# Substituting a nanobody's side chains against a bacterial YCII-related protein

The target, a bacterial YCII-related domain-containing protein: MSTIYVVVLTYIKPLEEVDRAIPAHIEWLKKGYADGLFLASGRRIPRTGGVILAKCDSRETLQARLSQDPFQQLGLARTEIIPFEASMASPALQSLL

The starting nanobody: EVQLVESGGGLVQPGGSLTLSCAASGFTFIRYDMAWYRQAPGKKRELVAGITRNGLLEYMDSVKGRFTISRDNAKNSVYLQMNSLRAEDTAVYYCAAELPPGSEDWEYYKYWGQGTLVTVSS

All structures and binding outcomes here come from computation, not measurement. Numbering is sequential along each chain, not an antibody scheme.

The target site combines a helical surface (Asp19, Ile22, Pro23, Ile26, Lys30, Tyr33), Arg43 on a strand, and a loop carrying Ile45, Pro46 and Arg47.

In the binder's CDR3 loop, Pro101, Trp106 and Tyr108 cover the helical surface, while Glu98 and Lys110 form salt bridges with target Arg43 and Asp19, respectively. In CDR2, Leu56 and Glu58 hold the target loop. This design is the first lead, and each trial starts from the current lead.

## Trial 1: P101R and W106D

P101R with W106D scores far below the current lead. Binder Pro101 normally rests on target Ile26, and Trp106 on target Lys30 and Tyr33. The variant has no reliable pose, but charged side chains are plausibly poor replacements for these rings.

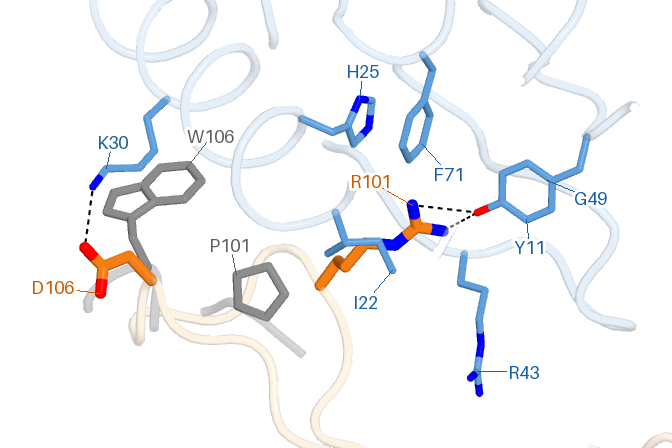
P101R and W106D, with old side chains gray, new ones orange, and target residues including Ile22, Lys30 and Arg43 blue. In every panel, a dashed line is a polar contact in that particular model; the text counts only contacts that most of the models share.

## Trial 2: T52E, E58D, P101L and Y108D

The calculation strongly disfavors T52E, E58D, P101L and Y108D together, and cannot place the variant with confidence. New negative charges replace Thr52, which grazes target Ile45, and Tyr108, which covers target Ile22 and Ile26. Charge beside these nonpolar residues may be costly, though the other substitutions also alter contact positions.

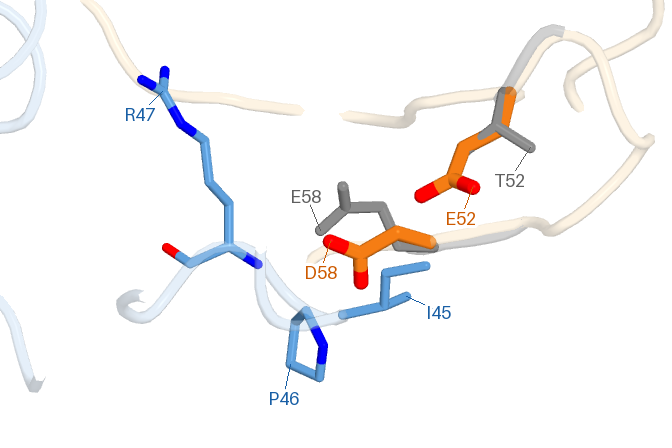
E58D and T52E overlaid on the lead's pose, beside target Ile45, Pro46 and Arg47.

## Trial 3: Y108W and K110Q

With Y108W and K110Q, the modelled interaction gets stronger, and this becomes the current lead. The larger Trp108 ring keeps target Ile22 and Ile26 and also reaches Asp19.

Gln110 exchanges a salt bridge with target Asp19 for a hydrogen bond, removing a positive charge near target Arg47. Binder framework Tyr37 gains a hydrogen bond to that arginine, and binder Glu98 no longer sits close to the like-charged Asp19. Broader packing and less repulsion could both contribute.

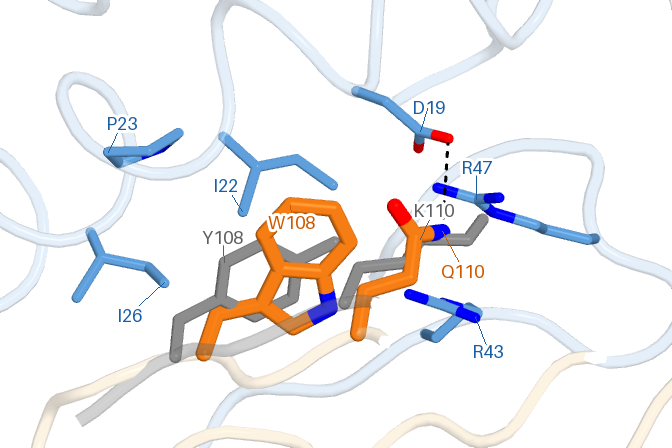
Y108W and K110Q with target Asp19, Ile22, Pro23, Ile26, Arg43 and Arg47.

## Trial 4: E58D and W108G

The pair E58D and W108G is computed to be highly unfavorable. No dependable pose emerges. Aspartate shortens the side chain lying on target Pro46, while glycine removes the entire ring covering target Asp19, Ile22 and Ile26, probably the greater loss.

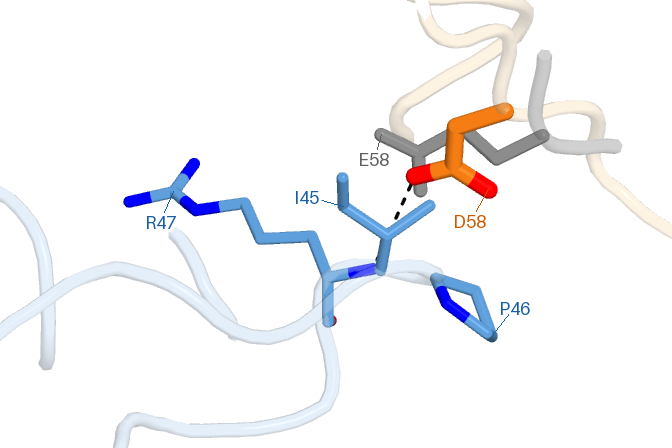
E58D beside target Ile45, Pro46 and Arg47.

## Trial 5: G102S and D105T

G102S with D105T is favored by the calculation, and both carry forward. Neither CDR3 position touches the target consistently, before or after. Binder Trp108 does gain packing against target Pro23, so the loop may settle differently, but direct contacts at the substituted positions do not explain the gain.

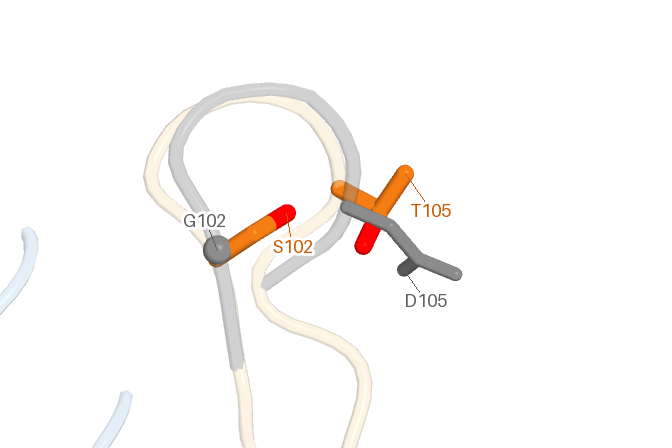
G102S and D105T, with no target residue near enough to draw.

## Trial 6: E58D and P101H

E58D plus P101H scores below the current lead. Asp58 preserves the packing on target Pro46 and the hydrogen bond to Arg47's backbone. His101 keeps target Ile26 and adds Leu29, while binder Leu47 meets target Leu15. These extra contacts leave the decline unexplained; losing proline's backbone rigidity is one possibility.

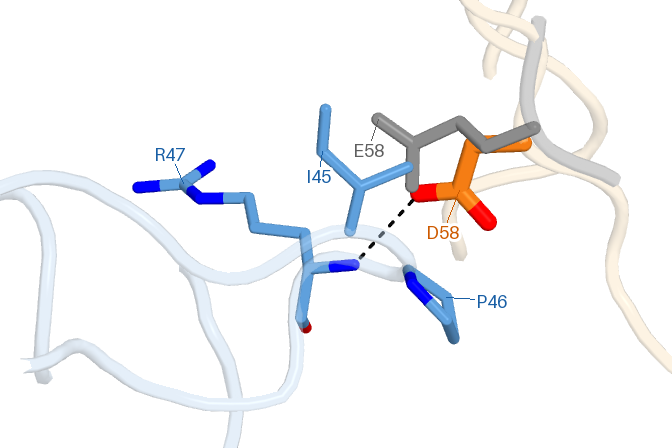
E58D next to target Ile45, Pro46 and Arg47.

## Trial 7: L57E, E58H, E98R and Q110L

The modelled interaction gets much weaker with L57E, E58H, E98R and Q110L, and the pose is uncertain. Arginine replaces the salt-bridge partner of target Arg43 with a like charge, and leucine cannot reproduce Gln110's hydrogen bond to target Asp19. The CDR2 substitutions may also disturb the hold on the target loop.

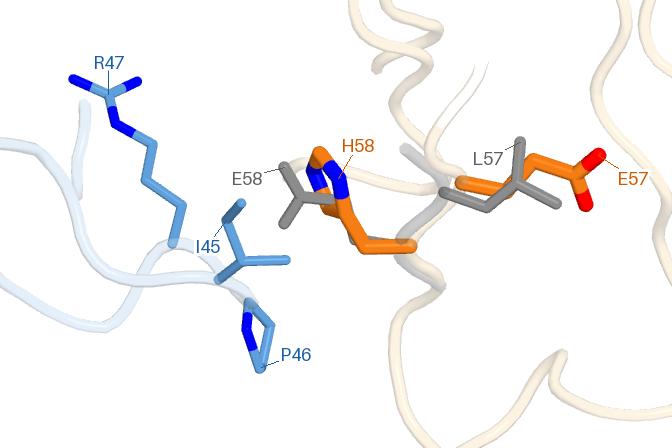
E58H and L57E superimposed on the lead's pose, with target Ile45, Pro46 and Arg47.

## Trial 8: W108Y and Q110R

Combining W108Y and Q110R is computed to be unfavorable. Tyr108 retains target Ile22 and Ile26 but gives up Asp19 and Pro23. Arg110 forms a salt bridge with target Asp19, yet returns positive charge to Arg47's neighborhood. Binder Trp106 also trades target Ile26 for Leu29, and binder Lys44 leaves target Pro14. Reduced coverage and renewed repulsion are both plausible causes.

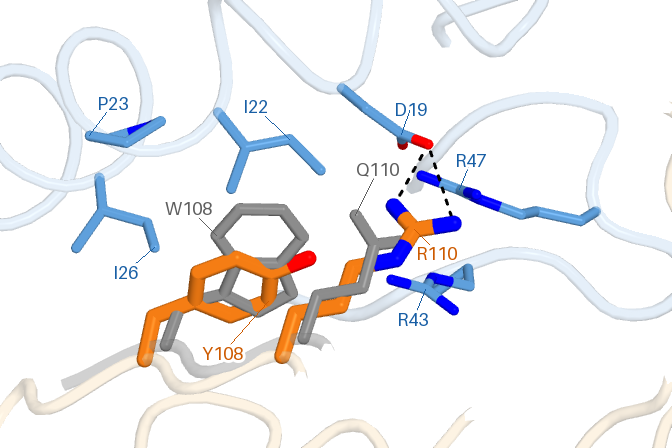
W108Y and Q110R among target residues including Asp19, Pro23, Ile26 and Arg47.

## Trial 9: W106Y and Q110K

W106Y with Q110K scores about level with the current lead, which stays. Tyr106 holds target Ile26 and Lys30 but loses Tyr33. Lys110 regains its salt bridge with target Asp19 while approaching the positive Arg47.

Elsewhere, binder Tyr37 loses its hydrogen bond, binder Glu98 nears target Asp19, and binder Leu47 meets target Leu15. Gains and losses may cancel, and a smaller aromatic at 106 seems tolerable here.

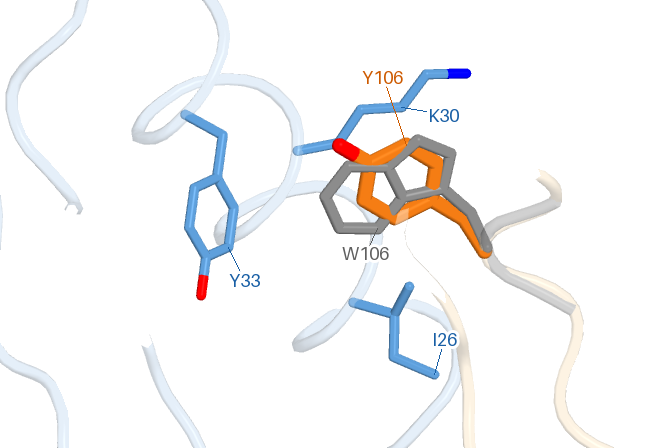
W106Y with target Ile26, Lys30 and Tyr33.

## Trial 10: P101Y and W108Y

Together, P101Y and W108Y are heavily disfavored by the calculation. Tyr101 keeps target Ile26, reaches Leu29 and hydrogen-bonds to Ser41, while Tyr108 loses target Asp19 and Pro23. The new contacts apparently cannot offset the smaller ring at 108, the loss of proline, or both.

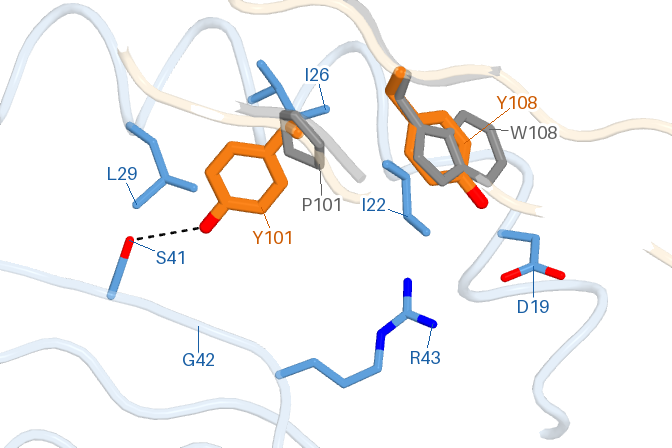
W108Y and P101Y with target residues including Ile22, Ile26, Leu29 and Ser41.

## Trial 11: I30S, R31N, L56I and E58D

The set I30S, R31N, L56I and E58D scores above the current lead and replaces it. Ile56 lies against target Ile45 as leucine did, and Asp58 maintains glutamate's contacts with target Pro46 and the Arg47 backbone. The CDR1 positions, 30 and 31, have no lasting contact in either design. Binder Glu98 even moves near the like-charged target Asp19, so the contacts do not account for the improvement.

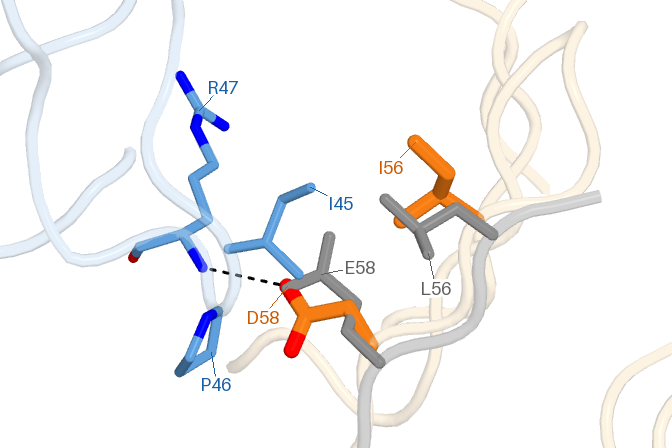
E58D and L56I beside target Ile45, Pro46 and Arg47.

## Trial 12: P101F, E107D, W108Y and Q110S

P101F, E107D, W108Y and Q110S make the modelled interaction far weaker, leaving no trustworthy pose. Binder Glu107 has no steady partner, but the other positions all face the target's helical surface. More bulk at 101, a smaller ring at 108 and a shorter reach toward target Asp19 may together spoil the fit.

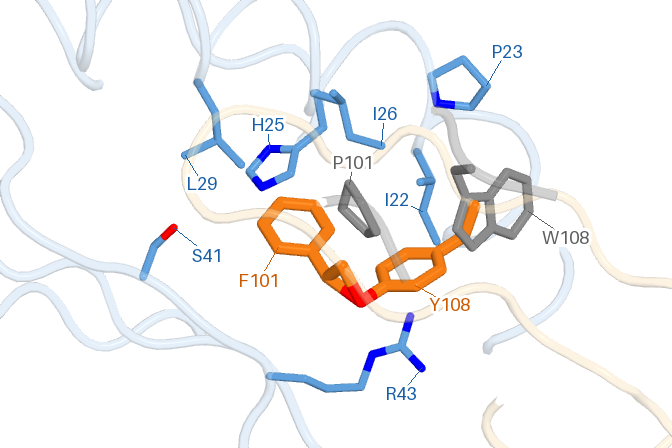
W108Y and P101F placed on the lead's pose, with target residues including Ile22, Pro23 and Ile26.

## Trial 13: L57A, D58W, P101E and W106Y

A variant with L57A, D58W, P101E and W106Y scores far below the current lead. Its placement is unresolved. Leu57 only brushes target Ile45, and Tyr106 is tolerated in trial 9, so suspicion falls more on the bulky tryptophan by target Pro46 and the new charge by target Ile26.

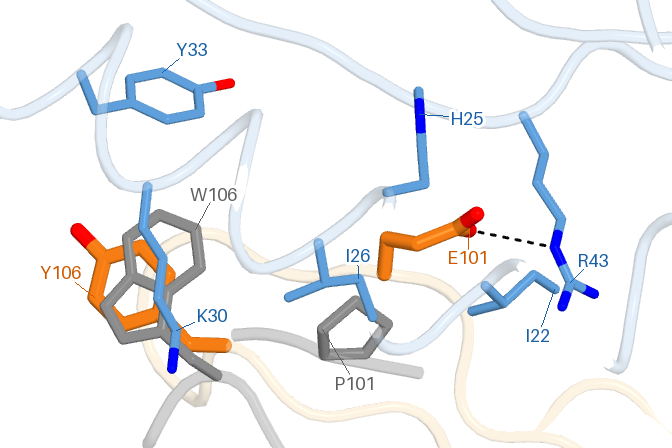
W106Y and P101E with target residues including Ile26, Lys30 and Tyr33.

## Trial 14: I56V, P101F, W108G and Q110A

I56V, P101F, W108G and Q110A are jointly computed to be very unfavorable. No convincing pose forms. The substitutions trim the side chain on target Ile45, replace the proline on target Ile26, delete the Trp108 ring and remove the amide that bonds to target Asp19. Too little matching surface probably remains.

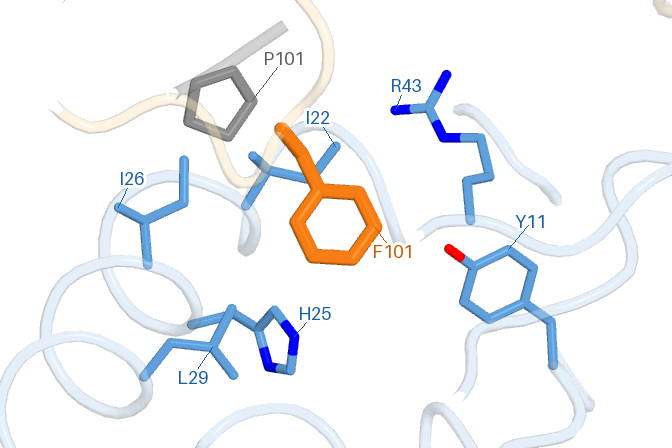
P101F overlaid on the lead's pose, with target residues including Ile22, Ile26 and Leu29.

## Trial 15: L57Q and E98L

The calculation sharply disfavors L57Q with E98L. Gln57 loses a marginal touch on target Ile45, while nonpolar Leu98 forfeits the salt bridge with target Arg43. Binder Asp33 takes over that arginine, but binder Tyr37 and Asp58 lose their hydrogen bonds to target Arg47, and Trp108 leaves target Pro23. Glu98 may help align the wider interface, although it is not changed alone.

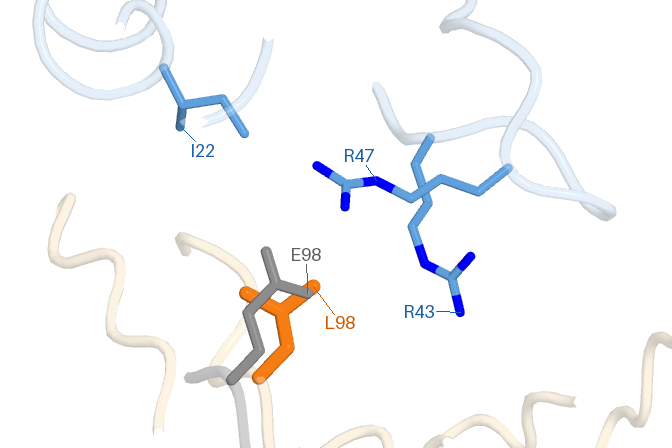
E98L with target Ile22, Arg43 and Arg47.

## Trial 16: W106E and W108Y

After W106E and W108Y, the modelled interaction gets much weaker. Glu106 touches target Lys30 and makes a backbone hydrogen bond with it, but abandons Ile26 and Tyr33. Tyr108 again loses target Asp19 and Pro23. An acid beside the lysine appears unable to make up for the lost aromatic coverage.

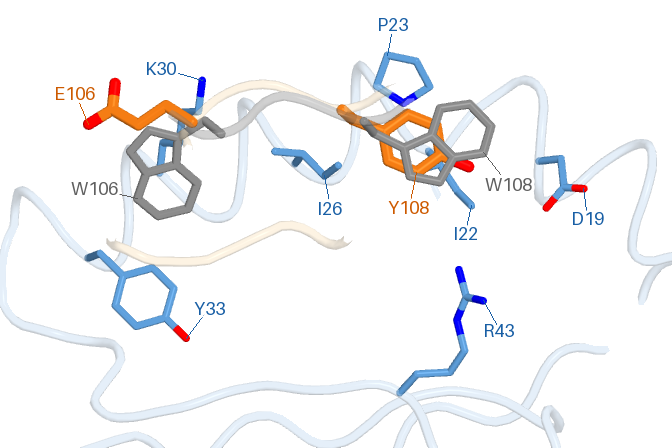
W108Y and W106E with target residues including Ile22, Ile26, Lys30 and Tyr33.

## Trial 17: L57K and W106R

L57K plus W106R scores far below the current lead, with no reliable pose. Arginine replaces the ring spanning target Ile26, Lys30 and Tyr33, and may be repelled by that lysine. Lys57, replacing a leucine that skims target Ile45, could also contribute.

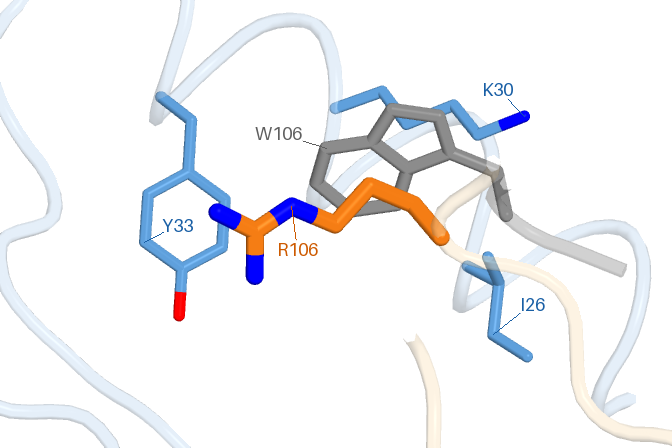
W106R beside target Ile26, Lys30 and Tyr33.

## The best design

The lead from trial 11 is the overall best, carrying I30S, R31N, L56I, E58D, G102S, D105T, Y108W and K110Q. It scores far above the start, with moderate confidence in its predicted interface.

Its sequence: EVQLVESGGGLVQPGGSLTLSCAASGFTFSNYDMAWYRQAPGKKRELVAGITRNGILDYMDSVKGRFTISRDNAKNSVYLQMNSLRAEDTAVYYCAAELPPSSETWEWYQYWGQGTLVTVSS

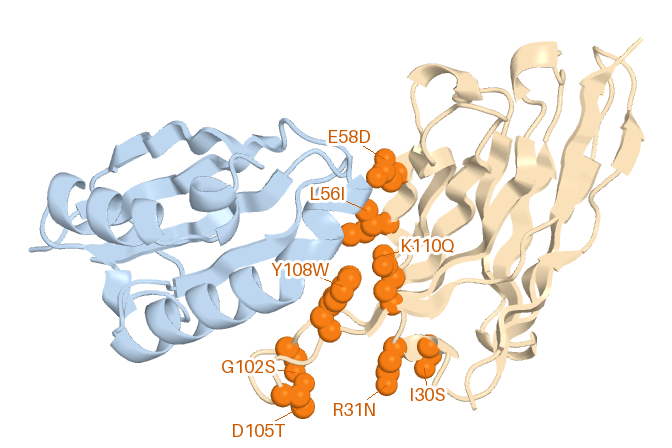
The final complex, with the target pale blue, the binder pale orange and side chains that differ from the start as orange spheres.

## What this target wants

The predictions favor rings against the target's helical surface: binder Trp108 across Asp19, Ile22, Pro23 and Ile26, and binder Trp106, or possibly tyrosine, by Ile26 and Lys30. They also favor keeping the compact Pro101. Every variant replacing it scores lower, though none changes it alone.

Around this patch, the favored binder has acidic Glu98 for target Arg43, polar Gln110 for target Asp19, and framework Tyr37 for target Arg47. At the target loop, a branched nonpolar residue at binder position 56 suits Ile45, while aspartate or glutamate at 58 suits Pro46 and the Arg47 backbone.

The predictions disfavor combinations that put charge at binder positions 101, 106 or 108, shrink Trp108, or remove the acid at 58 or 98. Extra contacts alone do not guarantee stronger modelled binding.